What stands out at this site is an arginine on a target helix, with a second arginine one turn further along the same helix. Together they give this part of the surface a strong positive charge. The target is a DUF2089 domain-containing protein from Bacillales, and the binder is a 94-residue miniprotein. Structures and outcomes alike are computed here, not measured in an assay, so whether any of these designs really binds is unknown.

Target sequence: MHTKDIPAWILALDNEDIEFIRKFVLSSGSLKQIAKSYEVSYPTVRTRLDRIIQKIELNEDIEKEPLINYVKQLAIDSRISLDDAKNIIDKYKAERMDH
Starting binder: NKILKKPTRILDDFFSKLFKAKAELKENGDSGEIIELAQEGIDLVDAGINIIHEAEKDDDEGEKEKKIKKIIEKIKKITIIVKILKNYLKRKNQ

Structure prediction before any mutation:
Amino acid sequence: MHTKDIPAWILALDNEDIEFIRKFVLSSGSLKQIAKSYEVSYPTVRTRLDRIIQKIELNEDIEKEPLINYVKQLAIDSRISLDDAKNIIDKYKAERMDH
Amino acid sequence: NKILKKPTRILDDFFSKLFKAKAELKENGDSGEIIELAQEGIDLVDAGINIIHEAEKDDDEGEKEKKIKKIIEKIKKITIIVKILKNYLKRKNQ
Repeated sequence: MHTKDIPAWILALDNEDIEFIRKFVLSSGSLKQIAKSYEVSYPTVRTRLDRIIQKIELNEDIEKEPLINYVKQLAIDSRISLDDAKNIIDKYKAERMDH
Repeated sequence: NKILKKPTRILDDFFSKLFKAKAELKENGDSGEIIELAQEGIDLVDAGINIIHEAEKDDDEGEKEKKIKKIIEKIKKITIIVKILKNYLKRKNQ
């Protein structure tokens, strides 16, 4: 398998995340239509979208910092939450910027 | 709200598994009874997510804790349903 040809942010998504994105594009971004197709309320599809966005944001930038990459991998492996990973990275970056 | 982030993640992960299972059951032409079980799991996820949204608005930590208890009970039921569906689909894929 040639994983180096696949963007890292795609590899962070499971198959159901990718299926949701496909439905999102096909519905022209209509969460209302997606909620109907899943037979669930709008908050449930909104929650799914927000978590997908968080996964993408965690892997959007190519990062050379070993600590940041390690924290990202912990979140991808579900060893820490996506929110905690974001907070740790944000705090680390803020401390660097203050110097 | 930090205490509500873990239940949200768990419920969303279950939503993914349950919808995949429901789609596979429909594609296989399985009985309406097992498809209805998958839908029951999805409805429980949906109910749990809505309780989380209500709990995020609570000012009273006691009321928030009561809602978290309800969410945990729904997660227990969903776990059983997912296990049943996984075993059912595993036997069909042999």

The two arginines are Arg48 and Arg51. Near them lie a greasier patch (Tyr38, Val40, Pro43), the small polar residues Ser41, Thr44 and Thr47, and an acidic edge that includes Glu16 and Glu39. The starting binder meets this surface with two helices. On helix 1, Asp12 and Asp13 pair with the arginines, Phe15 and Phe19 cover Tyr38, and Lys20 lies along Glu16. On helix 2, Asp46 and Asn50 hydrogen-bond around Ser41, while Ile49 and His53 rest against Pro43.

Assume proline 7 to phenylalanine and alanine 23 to arginine, both on helix 1, were introduced into the starting binder. Is binding to the target predicted to drop? No, it's predicted to rise, and this mutant becomes the best design so far. Residue 7 has no steady contact with the target before or after. Ala23 has none either, but Arg23 forms a salt bridge with the target's Glu16. That pairing of opposite charges probably helps, though the two changes are not tested apart.

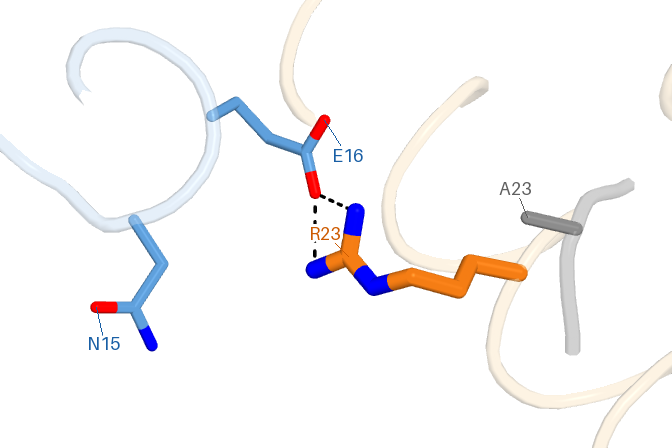
Close-up of alanine 23 to arginine, with the old side chain gray, the new one orange and the target's Asn15 and Glu16 blue. These views use one predicted model apiece and draw its polar contacts as dashes; only those that persist from model to model count as bonds in the text.

Would you expect threonine 8 to serine on helix 1, together with isoleucine 49 to threonine on helix 2, to destabilise the binder–target complex? Yes, the complex is predicted to be less stable, and the best design so far stays in place. Residue 8 only grazes the target's Thr47, as threonine or as serine. Ile49 lies against Pro43, whereas Thr49 sits against Thr44 instead, and the binder's Arg9 loses its contact with Arg51. A likely reason is that threonine is more polar than isoleucine and suits the proline less well.

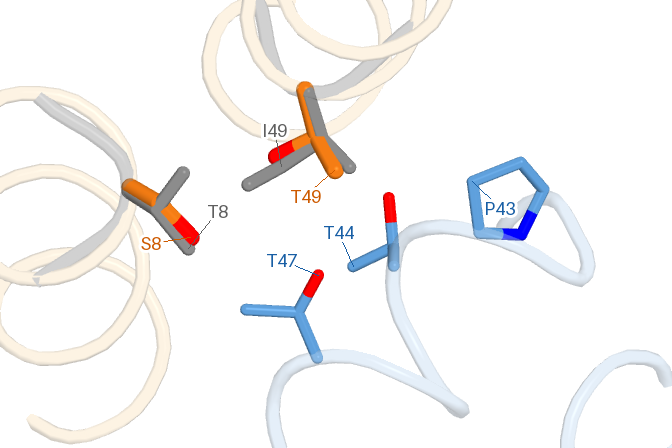
Close-up of isoleucine 49 to threonine and threonine 8 to serine, with the old binder laid onto the new pose and the target's Pro43, Thr44 and Thr47 shown.

How do threonine 8 to aspartate and asparagine 50 to histidine look for binding? Poor; predicted binding deteriorates badly against the best design so far, which is kept. Thr8 has only a slight contact with Thr47 to lose. Asn50, on helix 2, hydrogen-bonds to the target's Ser41. The mutant yields no reliable interface, so its new contacts cannot be read. Histidine's bulkier ring may not fit where asparagine does, but the changes come as a pair and the blame stays shared.

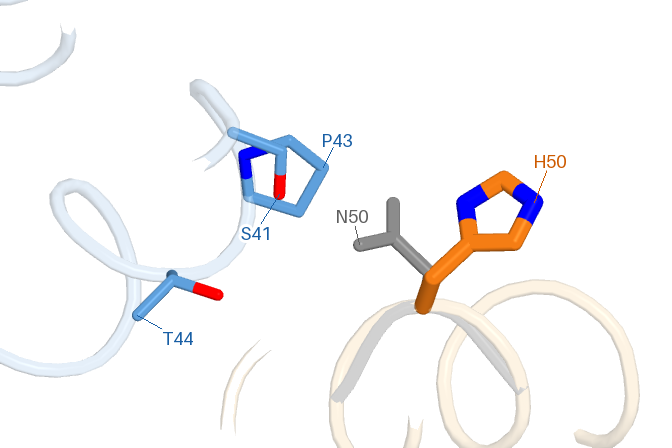
Close-up of asparagine 50 to histidine, with the mutant laid onto the earlier design's pose and the target's Ser41, Pro43 and Thr44 shown.

Does aspartate 46 to proline, on helix 2, do anything to binding at all? Yes, it is predicted to weaken it, and the best design so far is unchanged. Asp46 lies against Val40 and Ser41, and its side chain hydrogen-bonds to Ser41, to that residue's backbone and to Thr44. With proline the model settles on no dependable arrangement. Proline's side chain cannot form those hydrogen bonds, which plausibly accounts for the loss.

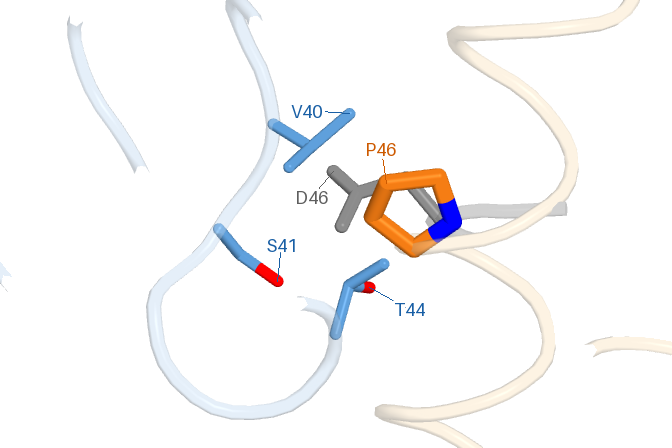
Close-up of aspartate 46 to proline, with the mutant laid onto the earlier design's pose and the target's Val40, Ser41 and Thr44 shown.

If we introduced phenylalanine 15 to aspartate and lysine 20 to arginine, both on helix 1, should we expect the binder to improve? No, expect a steep predicted decline from the best design so far, which carries on. Phe15 covers Tyr38, Val40, Thr44 and Arg48, and Lys20 lies along Glu16. Neither set of contacts can be traced in the mutant. Aspartate is small and charged, a poor stand-in for a greasy ring, while arginine at least keeps lysine's charge. Still, the pair does not show which change does the harm.

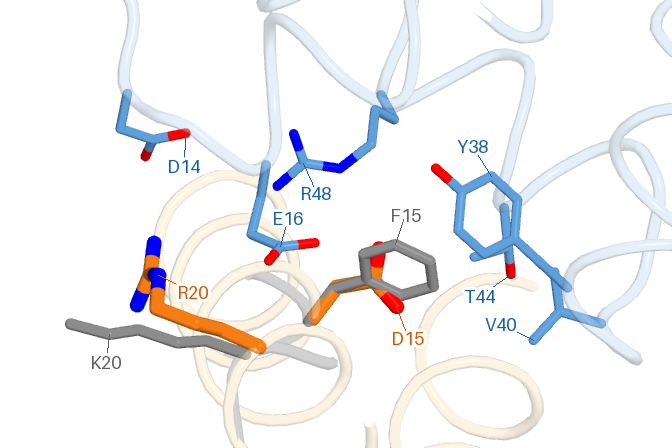
Close-up of phenylalanine 15 to aspartate and lysine 20 to arginine, with the mutant laid onto the earlier design's pose and the target's Asp14, Glu16, Tyr38, Val40, Thr44 and Arg48 shown.

What happens to binding if we go with lysine 22 to leucine on helix 1 and histidine 53 to alanine on helix 2? It is predicted to get much weaker, and the best design so far stands. Lys22 makes only slight contact with the target's Glu39, and His53 only light contact with Pro43 and Thr47. The mutant has no trustworthy pose to compare. Such modest contacts do not explain so large a fall.

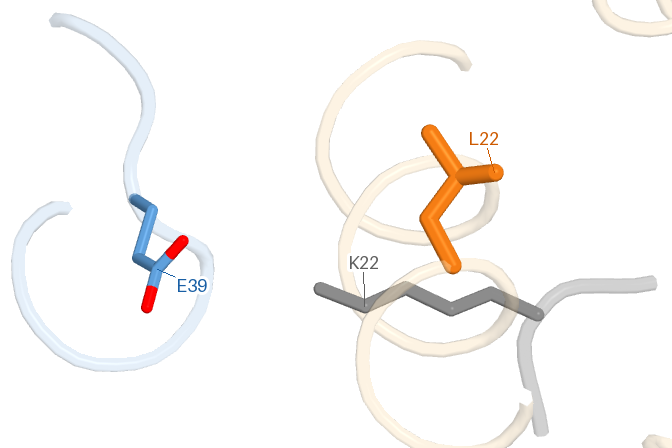
Close-up of lysine 22 to leucine, with the mutant laid onto the earlier design's pose and the target's Glu39 shown.

Assume phenylalanine 15 to tyrosine were introduced alone. Is binding to the target predicted to drop? Yes, it's predicted to drop sharply, so the best design so far remains. The ring is kept and only a hydroxyl is added, yet the contacts of Phe15 with Tyr38, Val40, Thr44 and Arg48 give way to an interface the model cannot place with confidence. The added polar group may be unwelcome where phenylalanine sits.

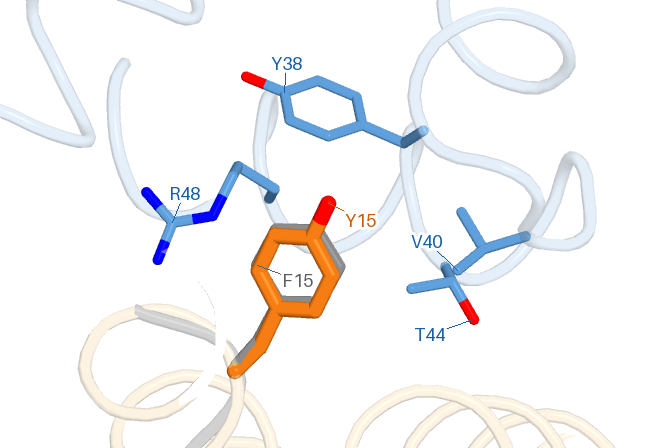
Close-up of phenylalanine 15 to tyrosine, with the mutant laid onto the earlier design's pose and the target's Tyr38, Val40, Thr44 and Arg48 shown.

Would you expect aspartate 12 to tyrosine on helix 1 and glutamine 39 to arginine on helix 2 to destabilise the complex? Yes, strongly so by prediction, and the best design so far is retained. Asp12 forms salt bridges with the target's Arg48 and Arg51, and its backbone also hydrogen-bonds to Arg48. The binder's Gln39 merely brushes the target's Glu39. No contacts can be assigned in the mutant. Tyrosine lacks the negative charge that answers the arginines, a likely part of the loss, though the second change is not ruled out.

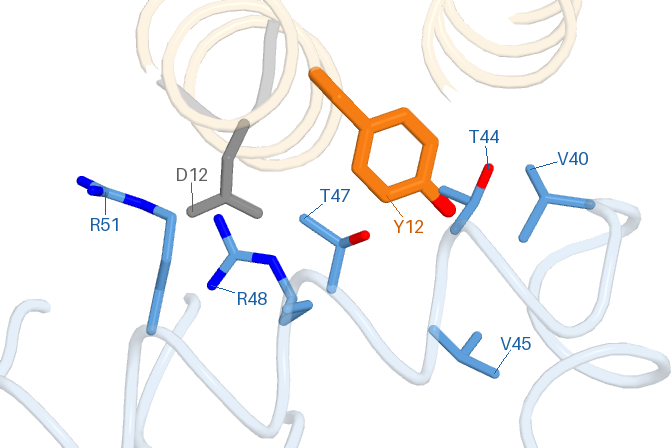
Close-up of aspartate 12 to tyrosine, with the mutant laid onto the earlier design's pose and the target's Val40, Thr44, Val45, Thr47, Arg48 and Arg51 shown.

How does asparagine 50 to tryptophan look for binding? Poor; predicted binding falls heavily, and the best design so far holds. This time residue 50 changes alone. Asparagine's hydrogen bond to Ser41 is no longer seen, and no firm pose replaces it. Tryptophan is much larger than asparagine, and that size is probably hard to accommodate here.

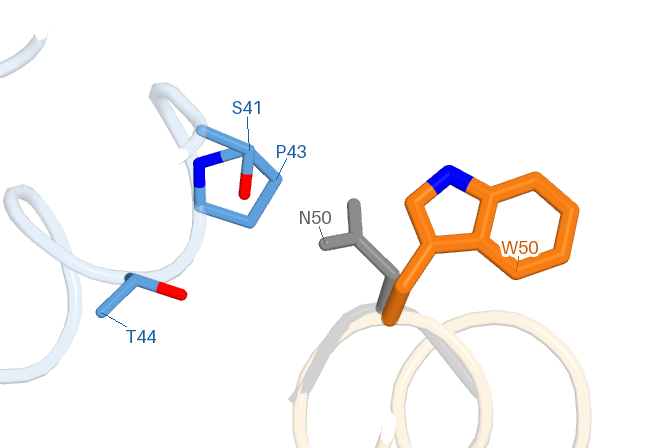
Close-up of asparagine 50 to tryptophan, with the target's Ser41, Pro43 and Thr44 shown.

Does phenylalanine 19 to leucine, on helix 1, do anything to binding at all? Yes, it is predicted to strengthen it by a large margin, and this mutant becomes the best design so far. Leu19 still rests against Tyr38, as Phe19 does. Nearby, the binder's Ser16 loses its contact with Glu16 and its hydrogen bond to Arg48. Leucine is evidently greasy enough for Tyr38, but the contacts, fewer than before, do not explain the size of the gain.

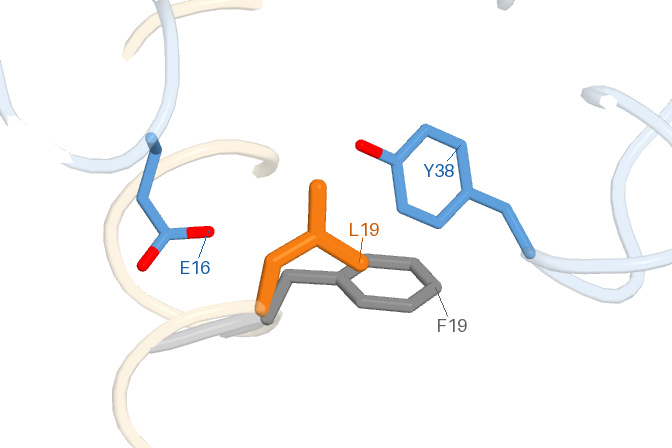
Close-up of phenylalanine 19 to leucine, with the old binder laid onto the new pose and the target's Glu16 and Tyr38 shown.

If we introduced phenylalanine 15 to valine, should we expect the binder to improve? No, expect a predicted decline; the best design so far is still the one to beat. Val15 keeps contact with Thr44 and Arg48 but no longer reaches Tyr38 or Val40. Ile42 of the binder now covers Val40, and its Gln39 hydrogen-bonds to the backbone of the target's Glu39. Against that, Asp12's backbone hydrogen bond to Arg48, Asn50's hydrogen bond to Ser41 and Ile49's contact with Thr44 all disappear. Valine is probably too small to fill phenylalanine's place.

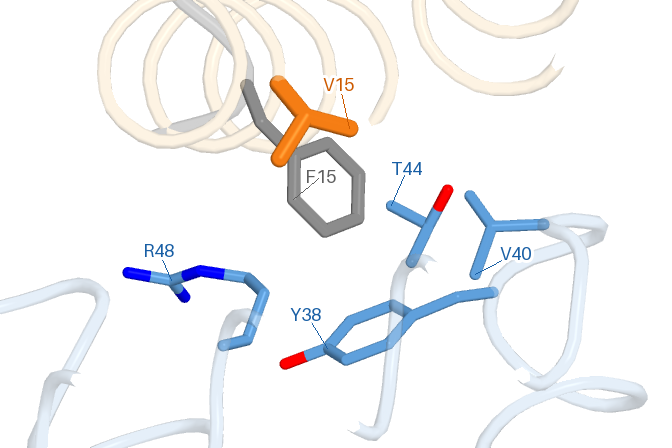
Close-up of phenylalanine 15 to valine, with the target's Tyr38, Val40, Thr44 and Arg48 shown.

What happens to binding if we go with arginine 9 to tyrosine and serine 16 to aspartate, both on helix 1? Nothing much; it's predicted to be roughly unchanged, and the best design so far is not replaced. Arg9 lies against Arg51. Tyr9 does too, adds a backbone hydrogen bond to it, and reaches Gln54 and Asp83. Asp16 gains a salt bridge with Arg48, but sits near the target's Asp14 and Asp17. Repulsion between these like charges may offset the gains.

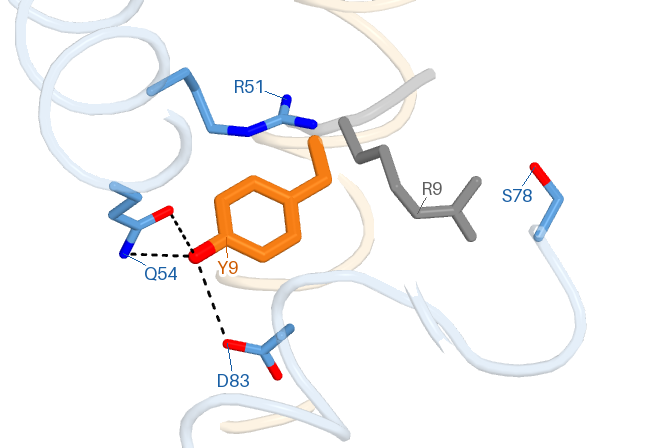
Close-up of arginine 9 to tyrosine, with the target's Arg51, Gln54, Ser78 and Asp83 shown.

Assume phenylalanine 15 to histidine and aspartate 43 to tyrosine, the latter on helix 2, were introduced. Is binding to the target predicted to drop? Yes, by a wide margin, and the best design so far survives. Phe15 again gives up its cover over Tyr38, Val40, Thr44 and Arg48, while Asp43 has only a faint contact with Glu39. The mutant's interface is too uncertain to read. Histidine's ring is more polar than phenylalanine's, which may hurt, but the partner change clouds the verdict.

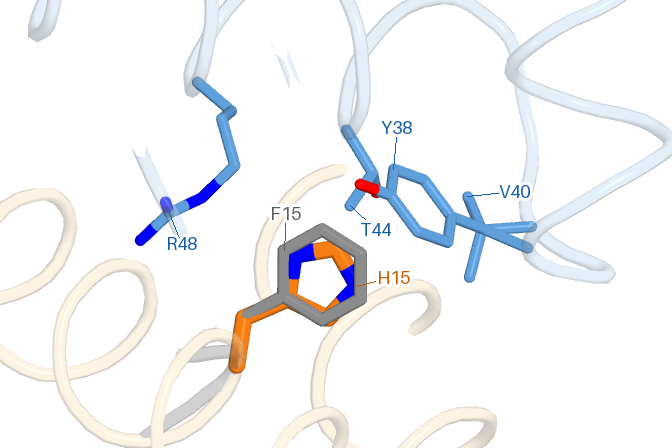
Close-up of phenylalanine 15 to histidine, with the mutant laid onto the earlier design's pose and the target's Tyr38, Val40, Thr44 and Arg48 shown.

Would you expect aspartate 43 to methionine, on its own, to destabilise the complex? Yes, the complex is predicted to be less stable, and the best design so far stays. Met43 makes no lasting contact with the target, and the whole pose shifts. Removing a negative charge from beside Glu39 might sound helpful, yet it brings no predicted gain, and the contacts do not say why.

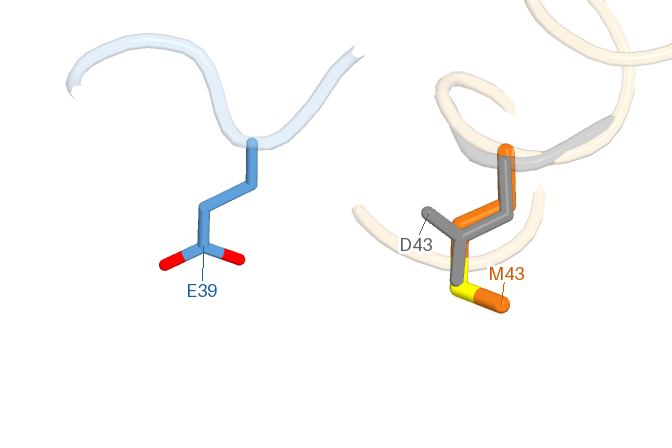
Close-up of aspartate 43 to methionine, with the target's Glu39 shown.

How do lysine 20 to serine on helix 1 and histidine 53 to tryptophan on helix 2 look for binding? Promising: predicted binding improves, and this mutant becomes the best design so far. Ser20 still touches Glu16, as Lys20 does. His53 rests on Pro43 alone, whereas Trp53 spreads over Tyr42, Pro43 and Arg46, and the binder's Asn50 now meets Pro43 as well. The larger aromatic surface is the likelier source of the gain, though the two changes are not separated.

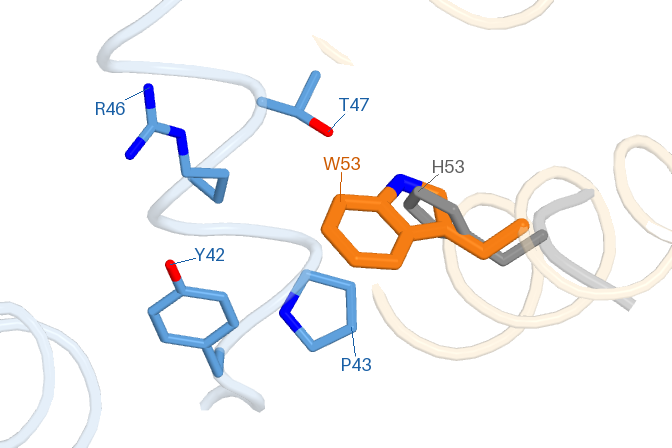
Close-up of histidine 53 to tryptophan, with the target's Tyr42, Pro43, Arg46 and Thr47 shown.

Do serine 20 to aspartate on helix 1 and isoleucine 42 to tyrosine on helix 2 do anything to binding at all? Yes, together they are predicted to weaken it, and the best design so far is kept. The binder's new Tyr42 looks useful: it hydrogen-bonds to the backbone of Tyr38 and lies against Val40. Ser16 and Trp53 also pick up hydrogen bonds, to Arg48 and Thr47. But Asp20 sits close to Glu16, and that clash of like charges may outweigh the rest.

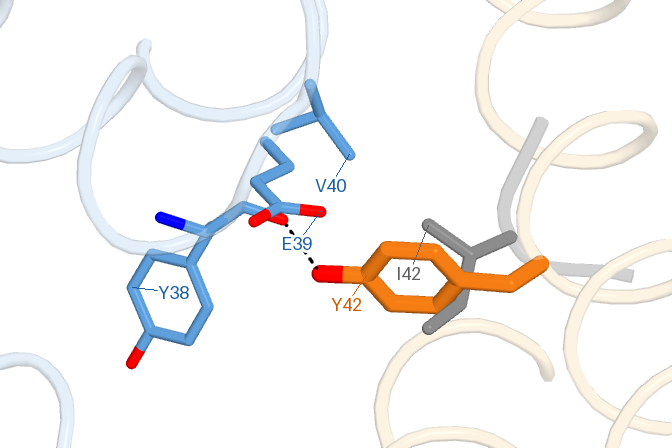
Close-up of isoleucine 42 to tyrosine, with the target's Tyr38, Glu39 and Val40 shown.

The best design overall is therefore the mutant that gained Ser20 and Trp53. It also carries Phe7, Arg23 and Leu19, and is predicted to bind far better than the starting binder.

Final binder: NKILKKFTRILDDFFSKLLSAKRELKENGDSGEIIELAQEGIDLVDAGINIIWEAEKDDDEGEKEKKIKKIIEKIKKITIIVKILKNYLKRKNQ

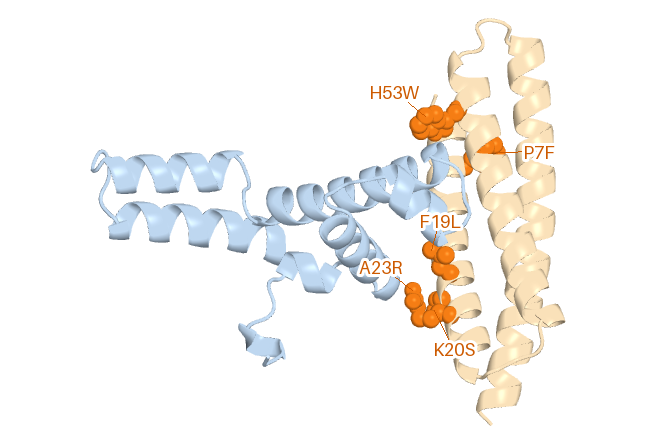
The whole final complex, with the target pale blue, the binder pale orange and the side chains that differ from the start as orange spheres.

What, then, does this target want from a binder? The predictions favor phenylalanine at position 15, over Tyr38 and Val40: tyrosine and valine each fail there alone, and aspartate and histidine fail in pairs. At 19, leucine is favored over phenylalanine. Facing Arg48 and Arg51, acidic side chains at 12 and 13 suit the charge, though position 12 is tested only alongside another change and 13 not at all.

Around Ser41, the predictions favor keeping aspartate at 46 and a compact, polar asparagine at 50, and avoiding proline at the first and bulky rings at the second. Near Pro43, they lean towards isoleucine at 49 and a broad aromatic at 53, both judged only from paired changes. Beside Glu16, arginine at 23 and serine at 20 belong to improved mutants, while an acid at 20 looks unwise. Aspartate 43 is better left alone, even without a clear reason. Position 9 seems more forgiving, since tyrosine there, paired with aspartate at 16, leaves predicted binding about level.